Client: This site on a bacterial VOC family protein mixes hydrophobic side chains with exposed backbone and arginines. How does a nanobody cover the greasy parts while accommodating the polar ones?

The target: MQVSKDSIDLGIIVTDEKAAVGFYRDTLGLEWEGELALPGGRMYRLKCGTTVIKLVKLERTPTAKPEPGGPMRGLGYRYFTISVPDIRGLVAQLEAKGVRPTVPVTEFRPGVTIAMVTDPEGNTIEFLQNT

The starting nanobody: QVQLQESGGGLVQTGGSLRLSCKASGRTSNIFLMAWSRQAPGKQREFVASILMFNGAAYYSGSVKGRFTVSRDNAKETVYLQMNDLKPEDSAVYYCAAILVRINPLSPDNYRYWGRGTQVTVSS

Structure prediction before any mutation:
Amino acid sequence: MQVSKDSIDLGIIVTDEKAAVGFYRDTLGLEWEGELALPGGRMYRLKCGTTVIKLVKLERTPTAKPEPGGPMRGLGYRYFTISVPDIRGLVAQLEAKGVRPTVPVTEFRPGVTIAMVTDPEGNTIEFLQNT
Amino acid sequence: QVQLQESGGGLVQTGGSLRLSCKASGRTSNIFLMAWSRQAPGKQREFVASILMFNGAAYYSGSVKGRFTVSRDNAKETVYLQMNDLKPEDSAVYYCAAILVRINPLSPDNYRYWGRGTQVTVSS
């Protein structure tokens, strides 16, 4: 397999597109790409580097929910990672906007510092800084 | 709430060995990672080793890799640091830390806990 883009995109089905867009665009400051109609829903697109985060609101909201209990307590897609140059500054800004980490800023191995938050749907986002 | 108690420190000759223990008590089911750090007088606290609680993966600073081994005993809620081939620069107070996952982001509970430390002194 050869790829034509150095990154994957990520689809997130949301119940509240206003809260989701508010979080990714306004709280995280990701670049707005646009929105488009889909069969049975709408997609709201945010750029994270070369990755597109696709927030999808379906006309019929699904009732099935992801496995609870944090990112290490269930099988499947449990978190994604955004690499950042200043994790301590980022987390301080997020805390000032009312976003409390689920895992605090932590050097879990030499030169690698992480923190984790949740989005409005309860999905886990890991921030990671390499030094 | 989690409480951490270190033990096993002491005085040892260069080239000797010590085994530190860190017993976690209280609400330990949400512990994501346990770590050892150390602080010598007049120096900043530095990372020594860590262990992920769900799979036992361990990580080490360059200064201790190959000499120290971190391990866990989940049944006893205890993490160990086996320190071999000790050198005078290993002399420090060794601290255990636990990092929890905060399931409810509105919870007032802390999710980073420290022990009181145990002194390790390596004589020439």

Consultant: It starts with Phe32 against target Val103 and Ile114, Leu33 and Tyr59 against target Phe108, and its CDR3 loop along target residues 100 to 106. Numbering is sequential along each chain, not an antibody scheme. All structures and binding effects here come from a prediction model, not from laboratory measurement.

Client: What happens with F54I, R102N, L106S and Y111G?

Consultant: They bring a predicted gain, so this mutant becomes the parent, the best design so far. Binder Asn102 keeps the backbone hydrogen bond to target Thr102 while removing a positive charge near target Arg100. Binder Ile54 still meets target Met72, and binder Phe32 now reaches target Met72 and Phe108. These changes may outweigh losing binder Tyr111's broad packing and Leu106's hydrogen bond, but no mutation is isolated.

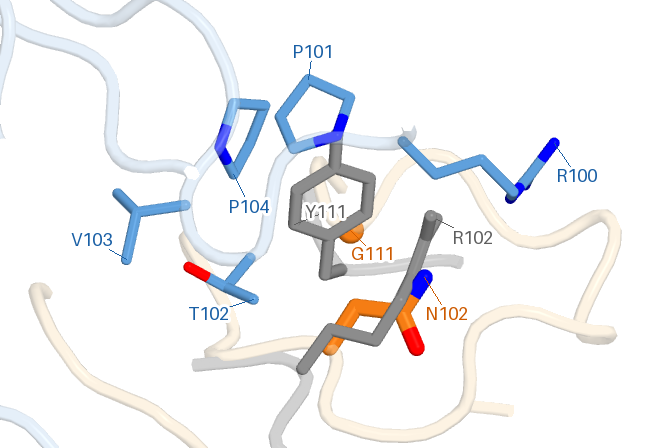
R102N and Y111G beside target Arg100 to Pro104, with old side chains gray, new ones orange and target residues blue. Dashes in these pictures mark polar contacts in a single prediction; only those that persist from model to model count as bonds in the text.

Client: And S29A with F32H?

Consultant: That mutant is inferior by the score, so the parent stays. Binder position 29 only grazes target Arg73 either way. Binder His32 keeps target Met72 but loses Val103, Phe108 and Ile114, suggesting that a smaller, more polar ring suits this hydrophobic patch poorly.

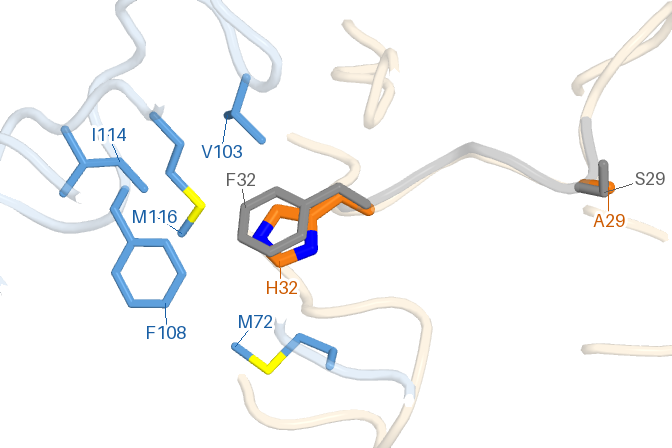
F32H and S29A, with target Met72, Val103, Phe108 and Ile114.

Client: How about L52M, I99V and V101A?

Consultant: They are predicted to weaken binding and are dropped. Binder Met52 adds contact with target Met72, and binder Val99 retains target Pro104 and Thr106. Binder Ala101, however, scarcely reaches target Val103, so lost hydrophobic packing is a plausible cause.

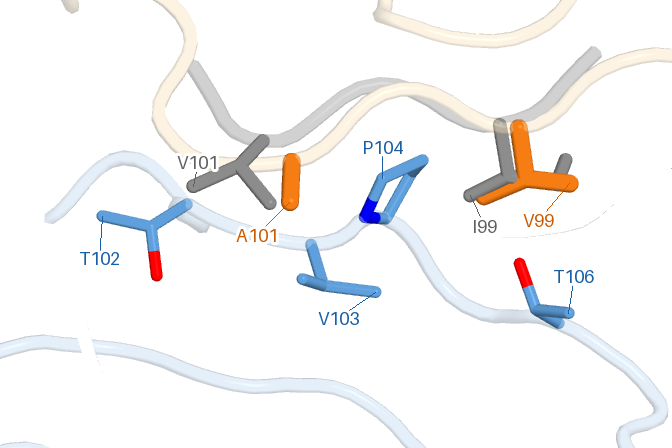
I99V and V101A beside target Val103, Pro104 and Thr106.

Client: What do I54F, N102R, S106P and G111Y do?

Consultant: The result is a predicted loss, leaving the parent unchanged. Binder Arg102 adds a hydrogen bond to the backbone of target Pro101, and binder Tyr111 lies against target Pro101 and Pro104. Binder Phe54 keeps target Met72, while position 106 stays out of steady contact. The contacts don't explain the loss.

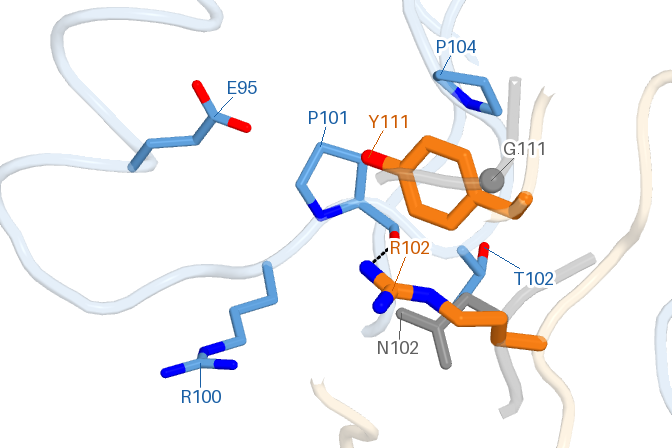
N102R and G111Y near target Arg100, Pro101, Thr102 and Pro104.

Client: What about I103L and P108R?

Consultant: This mutant is superior by the score and becomes the parent. Neither position had a steady contact before. Now binder Leu103 brushes target Gly69, Gly70, Pro71 and Thr102, and binder Arg108 grazes target Arg100. Covering the rim may help, though such light contacts are thin evidence.

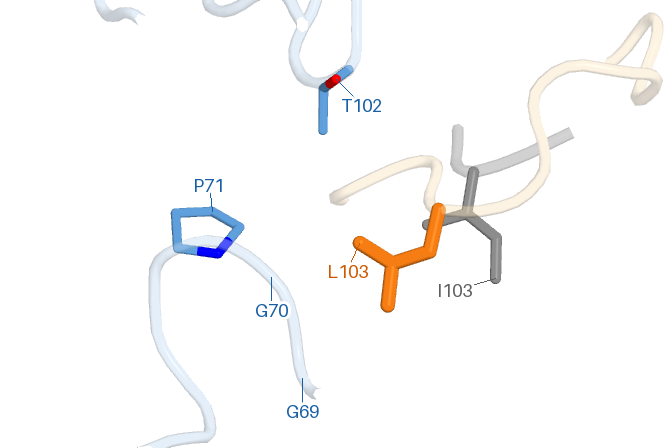
I103L beside target Gly69, Gly70, Pro71 and Thr102.

Client: And Y59R with S107G?

Consultant: A large predicted loss rules them out. Binder Tyr59 rests on target Phe108 and Arg109, whereas arginine gives up the aromatic contact and puts like charges together. Binder Gly107 also loses the backbone hydrogen bond to target Arg100. Either could hurt, despite new packing of binder Pro105 against target Arg100 and Thr102.

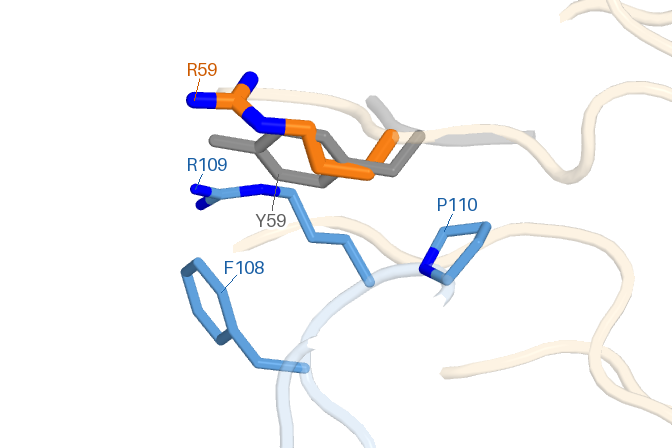
Y59R beside target Phe108, Arg109 and Pro110.

Client: How do I54V, A57T, L103T and G111Y fare?

Consultant: They are far inferior by the score, and none carries forward. Binder Val54 hardly reaches target Met72, binder Thr103 loses the rim contacts, and Thr57 makes no steady contact. Binder Tyr111 again covers target Pro101 and Pro104 in a losing mutant, so filling that space apparently isn't enough.

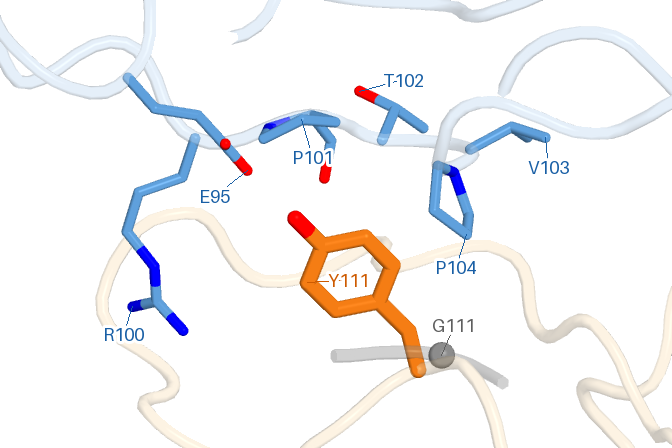
G111Y beside target Arg100 to Pro104.

Client: What comes of S50E, I54Y, N102V and L103Y?

Consultant: They are predicted to weaken binding greatly, so the parent stands. The mutant cannot be placed reliably on the target, leaving its contacts unknown. In the parent, Ser50 hydrogen-bonds to the backbone of target Phe108, where a longer, charged glutamate may not fit.

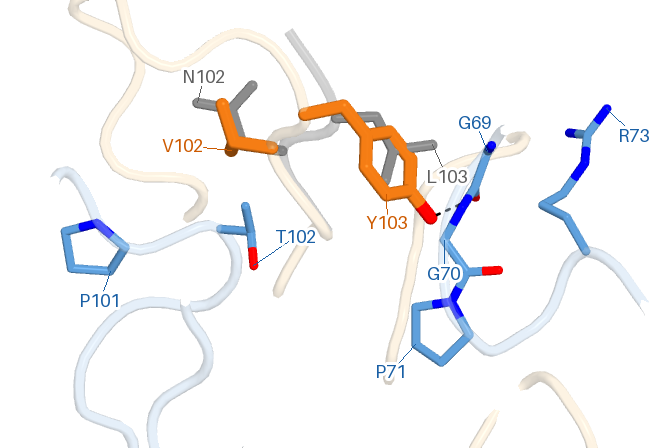
L103Y and N102V, with target Gly69, Gly70, Pro71 and Thr102.

Client: And L52I, Y59H, D109L and G111F?

Consultant: That set is discarded with a large predicted loss. Its binding geometry is uncertain. The parent's Leu52 and Tyr59 both press against target Phe108, so disturbing that cover may matter, while its Asp109 and Gly111 touch the target only lightly.

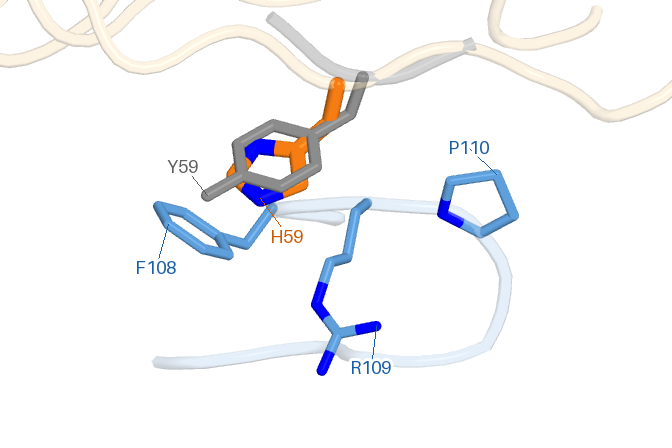
Y59H, with target Phe108, Arg109 and Pro110.

Client: What about M53N, N110T and G111P?

Consultant: The mutant is inferior by the score and is not kept. Binder Pro111 settles against target Pro104, binder Thr110 loses a light contact there, and position 53 remains unengaged. Binder Leu33 also loses target Phe108, which may be the cost: mutations can disturb packing elsewhere.

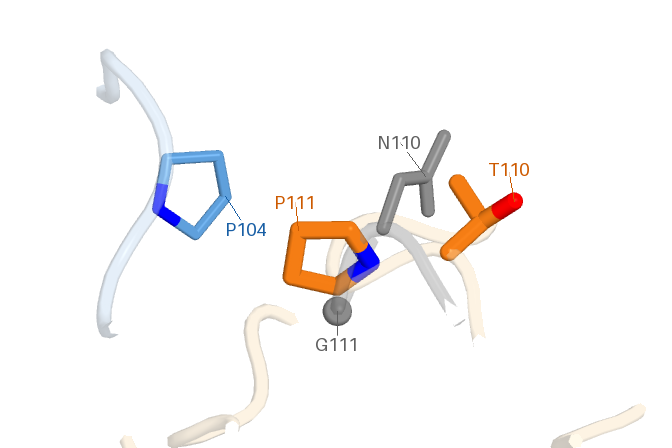
G111P and N110T beside target Pro104.

Client: How about L33Y, Y59E, N110I and G111F?

Consultant: Binding is predicted to weaken sharply, and the parent remains. No dependable arrangement emerges. The parent's Leu33 and Tyr59, both partners of target Phe108, are replaced together. Glutamate might seem a match for target Arg109, but any attraction fails to rescue this combination.

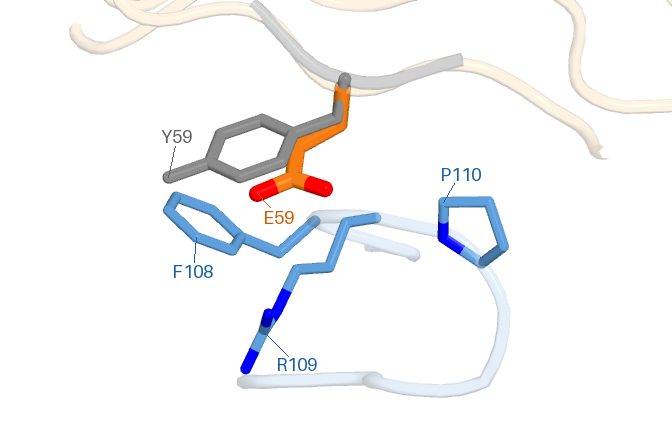
Y59E laid onto the parent's pose, beside target Phe108, Arg109 and Pro110.

Client: And S50L with I99H?

Consultant: This pair is far inferior by the score and is set aside. Its position on the target is unresolved. Leucine lacks the hydroxyl that binder Ser50 offers the target backbone, and histidine brings polarity where binder Ile99 meets target Pro104 and Thr106. Either could be responsible.

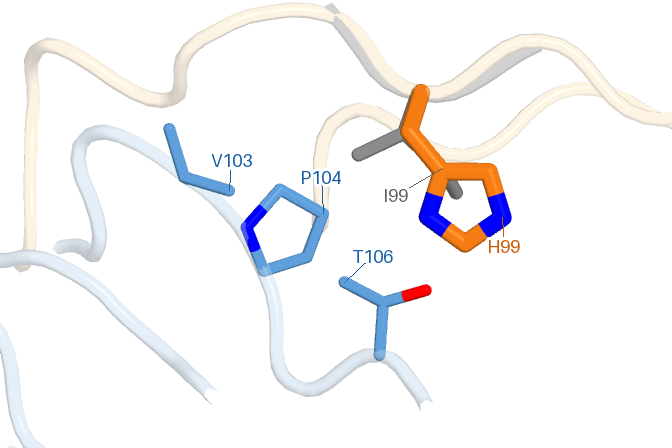
I99H laid onto the parent's pose, beside target Val103, Pro104 and Thr106.

Client: What do Y59V, V101P, N102L and R112V give?

Consultant: They give a large predicted loss and are dropped. Without a trustworthy complex, I can only reason from the parent. Its Tyr59 ring disappears, as does Arg112, which hydrogen-bonds to the backbone of target Val105. Binder Pro101 might also distort the neighbouring backbone pairing with target Thr102.

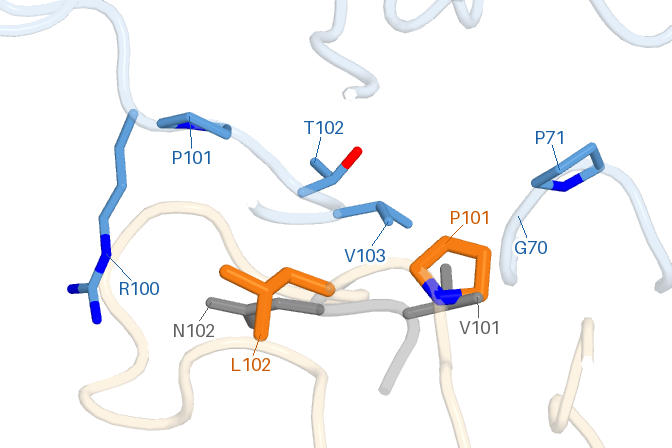
V101P and N102L, with target Pro71, Thr102 and Val103.

Client: And I54V, N102R and D109Q?

Consultant: Together they are predicted to strengthen binding, making this the new parent. Binder Arg102 keeps the pairing with target Thr102 and adds a hydrogen bond to target Pro101's backbone, despite nearby target Arg100. Binder Val54 loosens its contact with target Met72, and binder Gln109 still grazes target Arg100. The new bond may help, but N102R and I54V each also appear in a losing mutant, so context probably matters.

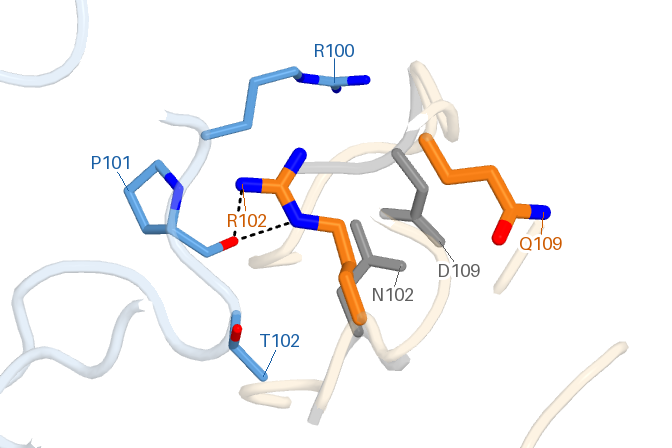
N102R and D109Q beside target Arg100, Pro101 and Thr102.

Client: What about F32M and R102Y?

Consultant: The predicted loss is large, so neither is kept. Binder Met32 holds only target Val103, losing Met72, Phe108 and Ile114. Binder Tyr102 keeps its backbone pairing but loses the bond to target Pro101, and binder Ser107 loses its bond to target Arg100. As with histidine, reduced hydrophobic coverage at position 32 probably contributes.

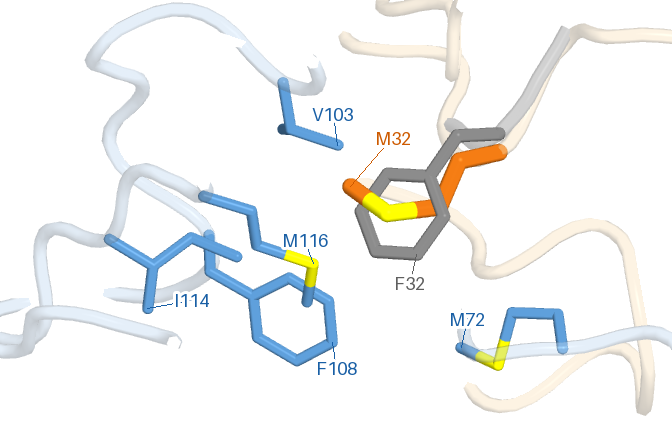
F32M beside target Met72, Val103, Phe108 and Ile114.

Client: Which design is best overall?

Consultant: The one carrying F54V, I103L, L106S, P108R, D109Q and Y111G, with its original Arg102 restored. It is far superior to the start by the score, and its interface is confidently predicted.

Its sequence: QVQLQESGGGLVQTGGSLRLSCKASGRTSNIFLMAWSRQAPGKQREFVASILMVNGAAYYSGSVKGRFTVSRDNAKETVYLQMNDLKPEDSAVYYCAAILVRLNPSSRQNGRYWGRGTQVTVSS

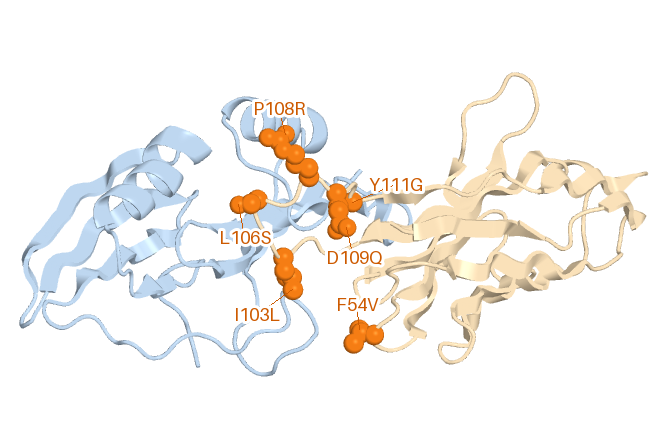
The final complex, with the target pale blue, the binder pale orange and side chains that differ from the start as orange spheres.

Client: So what does this target want from a binder?

Consultant: Mutations always come in groups here, so single-position preferences are inferences. The predictions favor hydrophobic cover around target Phe108, supplied by binder Phe32, Leu33 and Tyr59. Aliphatic binder Leu52, Ile99 and Val101 extend it over target Met72, Pro104 and Val103, respectively. Binder Phe47, never varied, lies against target Glu107, Arg109 and Pro110.

They also favor hydrogen bonds involving backbone: a small hydroxyl at binder position 50, Ser107, Arg112, and main-chain pairing at 102, where asparagine and arginine both serve. Binder position 54 tolerates smaller hydrophobic residues, and every improved design has Gly111.

They disfavor replacing binder Phe32 or Tyr59, enlarging Ser50 or Gly111, shrinking Val101, and facing target Arg109 with a positive charge.